# Recognition of Ribosomal Protein L14e by a Nanobody

The target was archaeal 50S ribosomal protein L14e: MVVERGRVCTKLLGREAGNICAITERVDKNFAMVVGPNVRKRRCNITHLELHDTKLELPDEASDDDFINELTKMIQ

The starting binder was a 122-residue nanobody: QVQLQESGGGLVQAGGSLRLSCAAAGRTSSIYLMGWFRQAPGKEREFVGTMLWSTGRTYYADSVKGRFIISRDNAKNTVYLQMNSLKPEDTAVYYCAAFVPLSSLTVLKQYWGQGTQVTVSS

Predicted starting complex, target first:
């Protein structure tokens, strides 16, 4: 799995553990920014994420809310 | 449907140890993540630690790292929390949680136990 914008993940620790999110940006080799319907926008250590095969296909200019909306559709 | 049963809570003196158990029953074959959370009176629920079921890898809150150890018994679908060097600040109701794929492998339904009280006296 590639650590990249649009990568769907599950948080493995913290208050939001078990919640779906997506990477909006890779910050550096160790950190990525994530957002999700029940995951606040935060810098997150990549090793604290379980990466999934699913990647959201959104335009480069998509907002964080666009990512959240797509993930919400997956939850139903 | 998954049912979770915690056990092992009680009263212990500071510096002591307790071992909590959480047994999962029901449709347990696809548990993705299991772990422990705690809630002290008047405070929000706090993350303690989780285990990714596929690999057994564990993750801990900084406040418990090095003192608490999560382990499992795969045959019994049971997760354990070994709590060492307990402090009064560890006093809380401890909840077991299991995270199970719902309609896709990336969307998890949460199941929670009833909680078990841990009281650490000074």
């Amino acid at each position: 799995m590639v650590v990249e914008r649009g990568r769907v993940c599950t948080k493995l620790l913290g208050r939001e553990a078990g919640n779906i999110c997506a990477i909006t940006e890779r910050v550096d080799k160790n950190f990525a920014m994530v957002v999700g319907p029940n995951v606040r926008k935060r810098r997150c250590n990549i090793t604290h994420l379980e990466l999934h095969d699913t990647k959201l296909e959104l335009p480069d200019e998509a907002s964080d809310d666009d990512f959240i909306n797509e993930l919400t559709k997956m939850i139903q | 449907q998954v049912q979770l049963q915690e056990s092992g809570g009680g009263l212990v003196q500071a510096g002591g140890s307790l071992r909590l158990s959480c047994a999962a029953a029901g449709r347990t074959s696809s548990i993705y993540l299991m772990g422990w959370f705690r809630q002290a009176p008047g405070k929000e629920r706090e993350f303690v630690g989780t285990m990714l079921w596929s690999t057994g890898r564990t993750y801990y809150a900084d406040s418990v790292k090095g003192r608490f150890i999560i382990s499992r018994d795969n045959a019994k679908n049971t997760v354990y929390l070994q709590m060492n060097s307990l402090k009064p600040e560890d006093t809380a109701v401890y909840y077991c949680a299991a995270f199970v794929p719902l309609s896709s492998l990336t969307v998890l339904k949460q199941y929670w136990g009833q909680g078990t009280q841990v009281t650490v006296s000074s």

The site comprised a strand and loop from Val8 to Ile20, the region around Glu50 and His52, and helical Met74 and Ile75. The nanobody approached it with all three complementarity-determining regions (CDRs) and part of its framework. Residues are numbered sequentially along each chain.

All structures and binding effects here are model predictions, not experimental findings. Each round mutated the parent sequence, meaning the best design up to that point.

## Round 1: L33H and L108M

The binder bearing L33H and L108M was predicted to engage the target far less tightly than the parent sequence. Leu33 in CDR1 had grazed the target's Lys11, Leu12 and Gly18, while Leu108 in CDR3 had rested against Gly18. The mutant could not be placed reliably, and the pair was discarded.

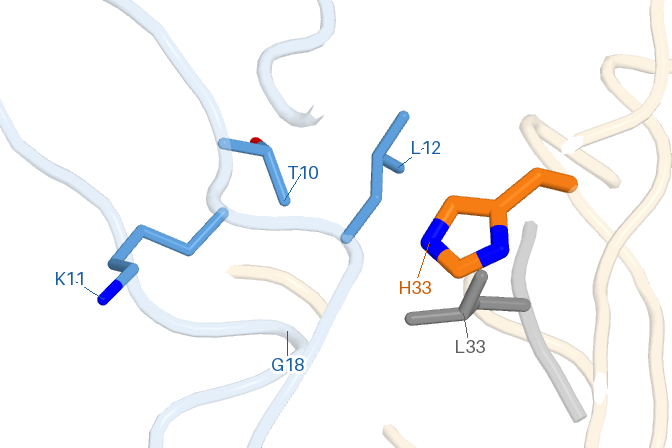
L33H near target Thr10, Lys11, Leu12 and Gly18, with the old side chain gray, the new one orange and target residues blue. Only one of the repeated predictions is pictured each time, with dashes for its possible hydrogen bonds; some don't hold up in repeat predictions, and the text doesn't count them.

## Round 2: L33H

The predicted consequence of L33H alone was greatly weakened binding. Again no dependable complex emerged, so histidine sufficed for the loss. Although Leu33 touched the target only lightly, its space may not accommodate a rigid, polar ring. Leucine stayed.

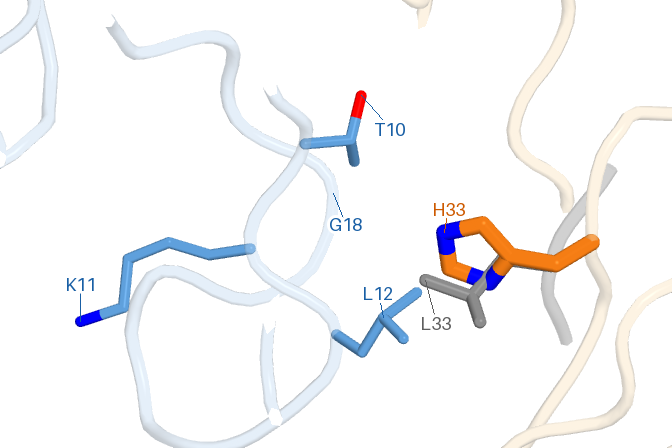
L33H beside target Lys11, Leu12 and Gly18.

## Round 3: S104Q and V107N

Against the target, the S104Q/V107N form performed better in the model than the parent sequence, and replaced it. In CDR3, neither serine nor glutamine at 104 made a lasting contact. Val107 had lain against the target's Met74 and Ile75, whereas Asn107 kept only Ile75. Elsewhere, binder Tyr32 gained a hydrogen bond to Glu50, and binder Thr106 reached Ile20. The gain may have been indirect, and neither mutation could be credited alone.

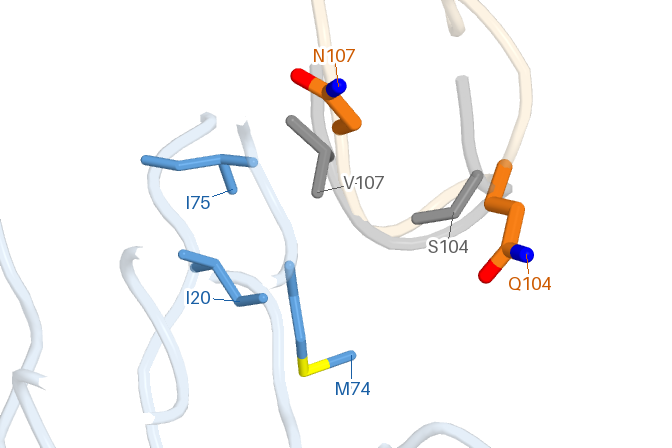
V107N and S104Q, with target Ile20, Met74 and Ile75.

## Round 4: F99W

With F99W in CDR3, the binder was expected to bind much better. Phe99 had covered the target's Ala17 and Gly18. Tryptophan retained that contact and added a hydrogen bond to the Ala17 backbone. Such small residues leave the main chain accessible, which probably suited an indole, with its flat face and NH donor. Trp99 was carried forward.

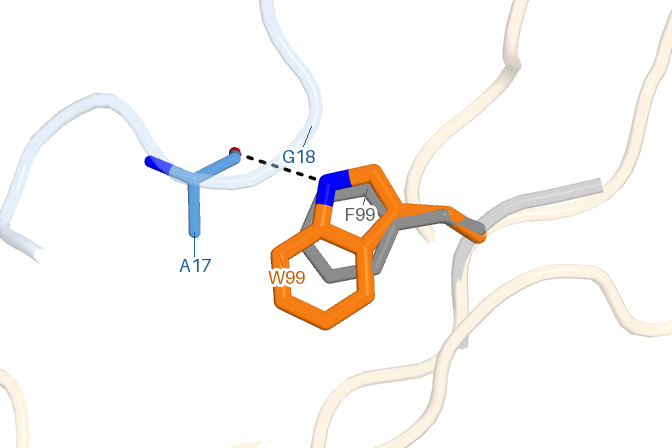
F99W against target Ala17 and Gly18.

## Round 5: S103G

The binder bearing S103G was predicted to engage the target about as tightly as the parent sequence. Neither residue at this CDR3 position held a steady contact, so the serine hydroxyl apparently contributed little. The parent sequence was retained.

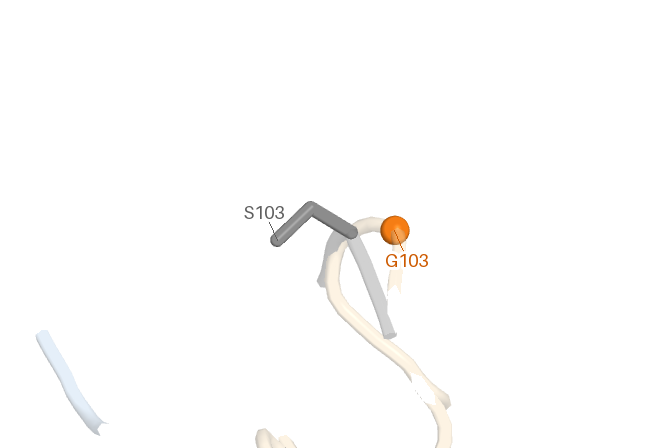
S103G, with no target residue near enough to draw.

## Round 6: T50M and W99F

The computed consequence of T50M with W99F was sharply weakened binding. Thr50 in CDR2 had hydrogen-bonded to the backbone of target Leu12, but methionine merely brushed Leu12 and Ala17. Phe99 kept Gly18 while losing both packing and hydrogen bonding with Ala17, and binder Tyr32 lost its bond to Glu50. Reversing round 4 could itself explain a large decline, leaving methionine's share uncertain. Both mutations were dropped.

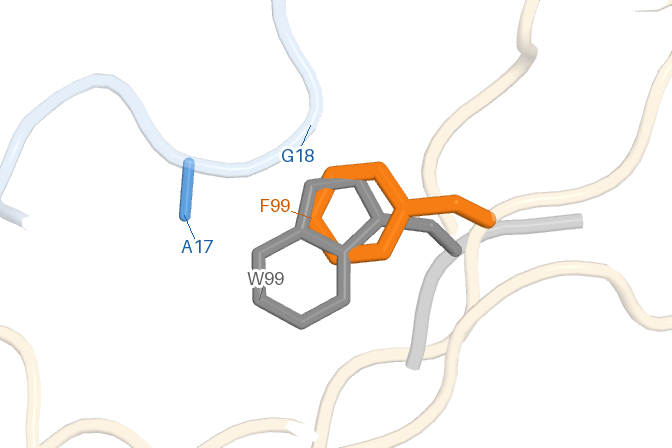
W99F beside target Ala17 and Gly18.

## Round 7: S54T

The S54T form performed worse than the parent sequence in the prediction. Ser54 in CDR2 had just reached the target's Glu50, and threonine made no steady contact. Glu50 also lost its hydrogen bond with binder Tyr32 and its packing with binder Leu52. The added methyl group may have disturbed this cluster, and serine was kept.

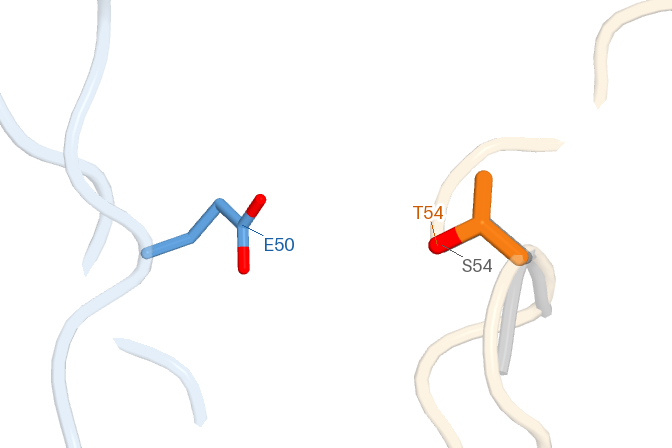
S54T near target Glu50.

## Round 8: L52Y and S54D

When L52Y and S54D were made in CDR2, the binder was expected to bind far worse. Leu52 had spanned the target's Leu12 and Glu50, with Ser54 alongside, but the mutant found no credible binding position. Tyrosine may have crowded the site, or aspartate may have repelled Glu50. Neither was adopted.

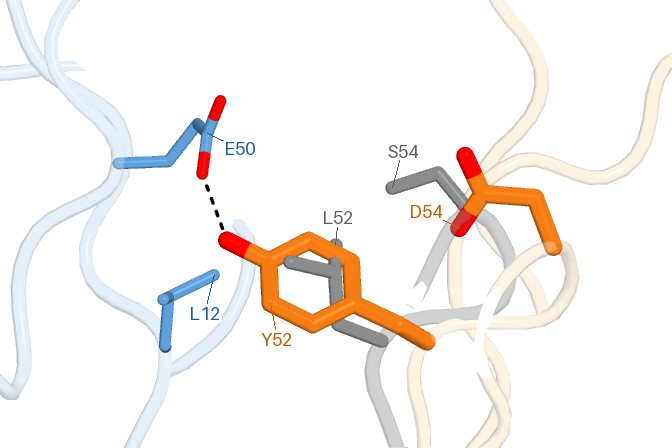
L52Y and S54D, with target Leu12 and Glu50.

## Round 9: L52V and Y59L

The binder bearing L52V and Y59L, both in CDR2, was predicted to engage the target less tightly than the parent sequence. The shorter Val52 kept target Leu12 but no longer reached Glu50. Leu59 preserved tyrosine's contacts with Leu12 and Leu13 and added His48. Binder Arg57 gained a hydrogen bond to the Thr47 backbone, while binder Tyr32 left Thr10. The new contacts apparently did not offset the losses, and the pair was set aside.

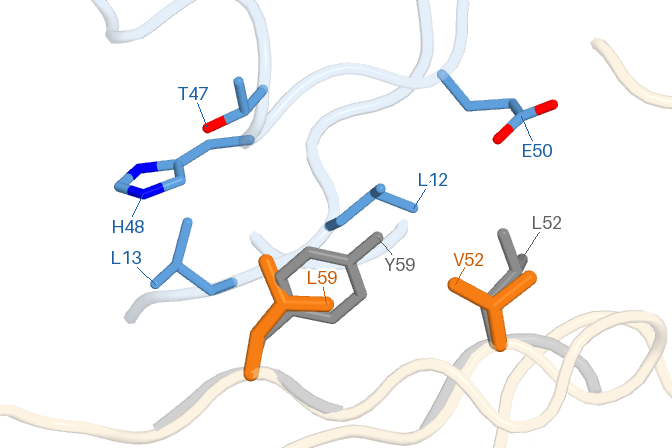
Y59L and L52V among target Leu12, Leu13, His48 and Glu50.

## Round 10: Y59F

The modelled consequence of Y59F was essentially preserved binding. Phenylalanine lay against the target's Leu12 and Leu13 as tyrosine had, suggesting that this greasy patch did not need the hydroxyl. The bond from binder Arg57 to the Thr47 backbone reappeared without evident benefit. Tyrosine remained.

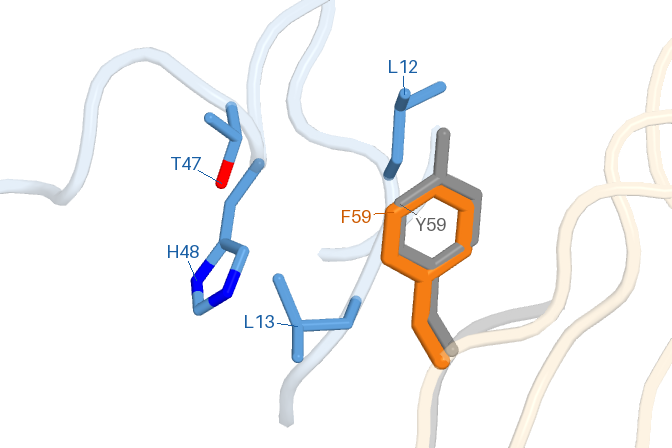
Y59F with target Leu12, Leu13, Thr47 and His48.

## Round 11: Y32D

In the model, the Y32D form performed worse than the parent sequence and was not kept. Tyr32 in CDR1 had rested on the target's Thr10 and Glu50 and hydrogen-bonded to the latter. Aspartate instead put a negative charge beside that carboxylate, a likely source of repulsion. The binder shifted, losing the bond from its Trp99 to Ala17 and the contact of its Leu108 with Gly18.

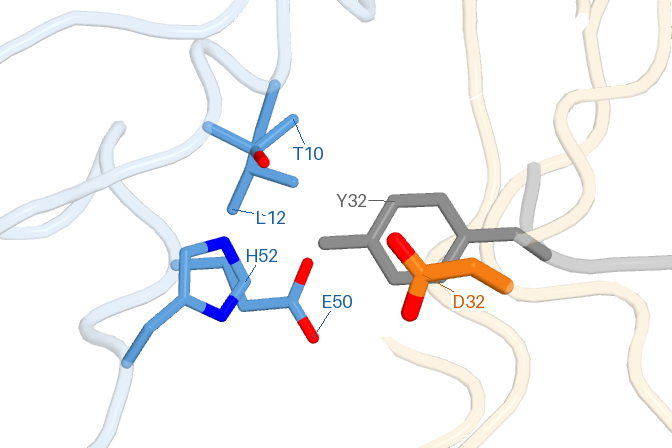
Y32D near target Thr10, Leu12 and Glu50.

## Round 12: L105P and Q110K

With L105P and Q110K in CDR3, the binder was expected to bind better, and it became the parent sequence. Leu105 had skimmed the target's Thr10 and His52, whereas proline made no steady contact. Gln110 had already lost its initial bond to target Asn19, and lysine found no partner. Elsewhere, binder Tyr32 gained Leu12 and binder Asn107 hydrogen-bonded to the Ile75 backbone, although binder Thr106 left Ile20 and Met74. Proline may have stiffened the loop, but the mutations were not tested separately.

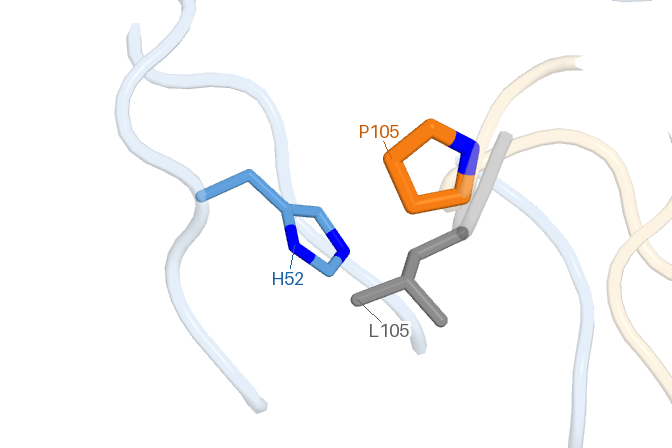
L105P near target His52.

## Round 13: Y32R and T50A

The binder bearing Y32R and T50A was predicted to engage the target far less tightly than the parent sequence, and had no well-defined placement. Arginine might have complemented target Glu50, but it removed the ring lying on Thr10 and Leu12. Alanine removed the hydroxyl available to the Leu12 backbone. Either could have been responsible, and both were discarded.

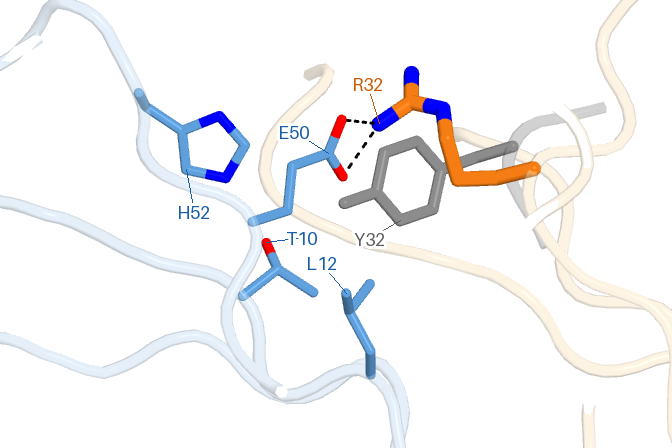
Y32R with target Thr10, Leu12 and Glu50.

## Round 14: Y59W and L108Y

The predicted consequence of Y59W with L108Y was weakened binding. In a shifted complex, Trp59 left target Leu12 and lay on Leu13, Gly14 and Ala17. Tyr108 exchanged leucine's Gly18 contact for packing and backbone hydrogen bonds with target Leu49 and Leu51. Binder Leu52 also lost Leu12. The larger rings may have displaced the binder at a cost that the new bonds did not repay. The parent sequence stood.

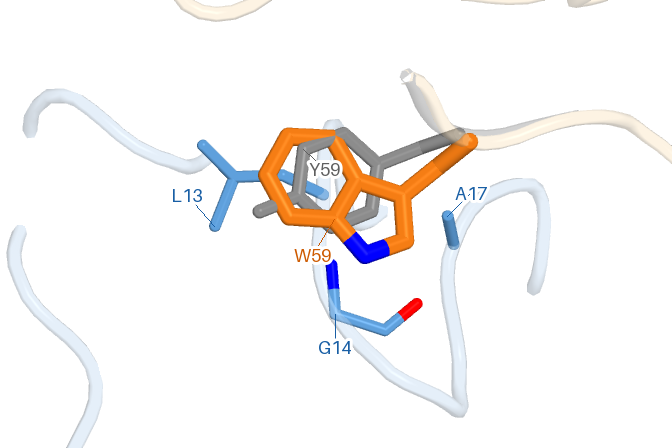
Y59W with target Leu13, Gly14 and Ala17, the old binder laid onto the new pose.

## Round 15: L33F

Against the target, the L33F form was computed to perform far worse than the parent sequence. Leu33 had lightly touched target Leu12, Ala17 and Gly18, and its replacement left the complex unresolved. Since nonpolar phenylalanine fared as poorly as histidine, ring shape seemed a likelier obstacle than polarity. Leucine was retained.

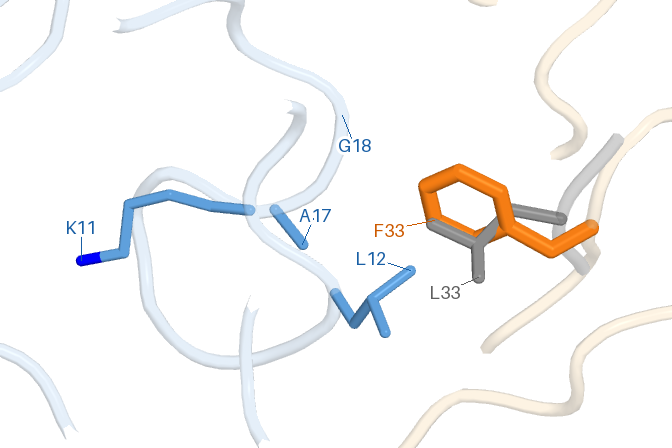
L33F beside target Leu12, Ala17 and Gly18.

## Round 16: T50L

When T50L was made, the binder was expected to bind much worse. Leucine gave up the hydrogen bond to the target's Leu12 backbone and only grazed Leu12 and Ala17. Binder Phe47 gained Ala17, but binder Tyr32 lost Thr10, Leu12 and its bond to Glu50. Methionine, alanine and leucine all lack a hydroxyl, so this single mutation supported an anchoring role for threonine, which stayed.

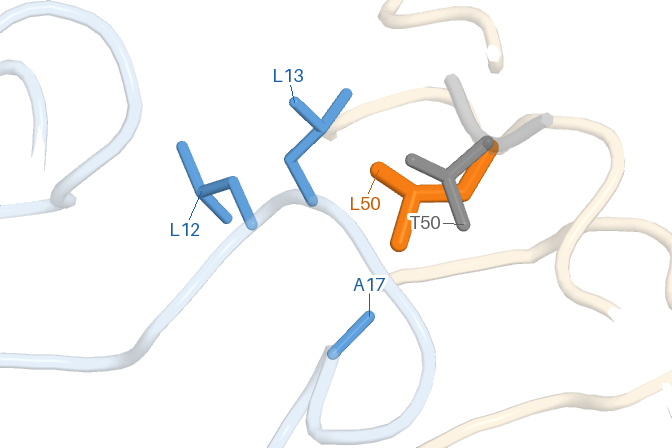
T50L near target Leu12, Leu13 and Ala17.

## Round 17: T106L

The binder bearing T106L in CDR3 was predicted to engage the target more tightly than the parent sequence. Thr106 had rested on target His52, and leucine kept that contact while extending to Ile20. Binder Gln104 also gained a hydrogen bond to the backbone of target Gln76. A longer, nonpolar side chain probably covered this partly hydrophobic surface better. The mutation was kept.

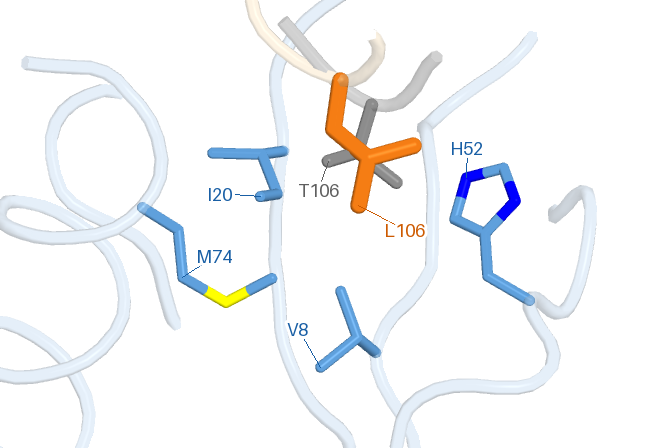
T106L among target Val8, Ile20, His52 and Met74.

## What the target asked of a binder

The best design came from round 17 and carried F99W, S104Q, L105P, T106L, V107N and Q110K, all in CDR3. It was predicted to bind far better than the starting nanobody, with a confidently modelled interface.

Final sequence: QVQLQESGGGLVQAGGSLRLSCAAAGRTSSIYLMGWFRQAPGKEREFVGTMLWSTGRTYYADSVKGRFIISRDNAKNTVYLQMNSLKPEDTAVYYCAAWVPLSQPLNLKKYWGQGTQVTVSS

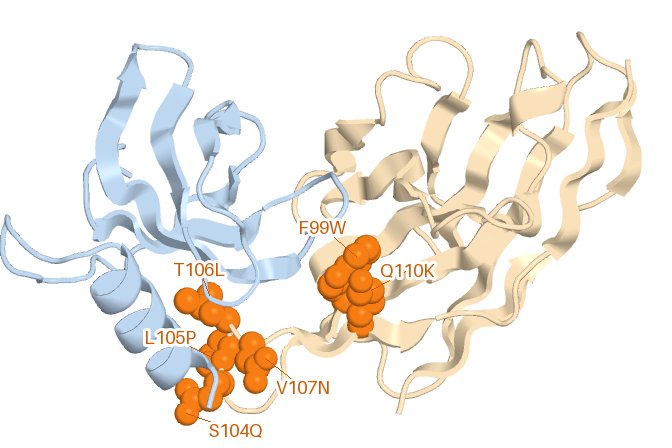
The final complex, with the target pale blue, the binder pale orange and side chains differing from the start as orange spheres.

The predictions favored hydrogen bonds to the target's backbone surrounded by nonpolar packing: binder Thr50 at Leu12, and binder Trp99 at Ala17 and Gly18. They also favored binder Tyr32, Leu52 and Ser54 around target Glu50, tyrosine or phenylalanine at 59 over Leu12 and Leu13, and leucine at 106 between Ile20 and His52.

Binder Gln104 and Asn107 bonded to the target's terminal backbone, and Leu108 covered Gly18, although none was tested alone. In the framework, the unmutated Glu44 formed a salt bridge with target Arg15, and Phe47 lay on Leu13 and Gly14.

The predictions disfavored rings at binder position 33, nonpolar replacements at 50, an acid at 32 and branching at 54. Even residues that scarcely touched the target could have little room for change.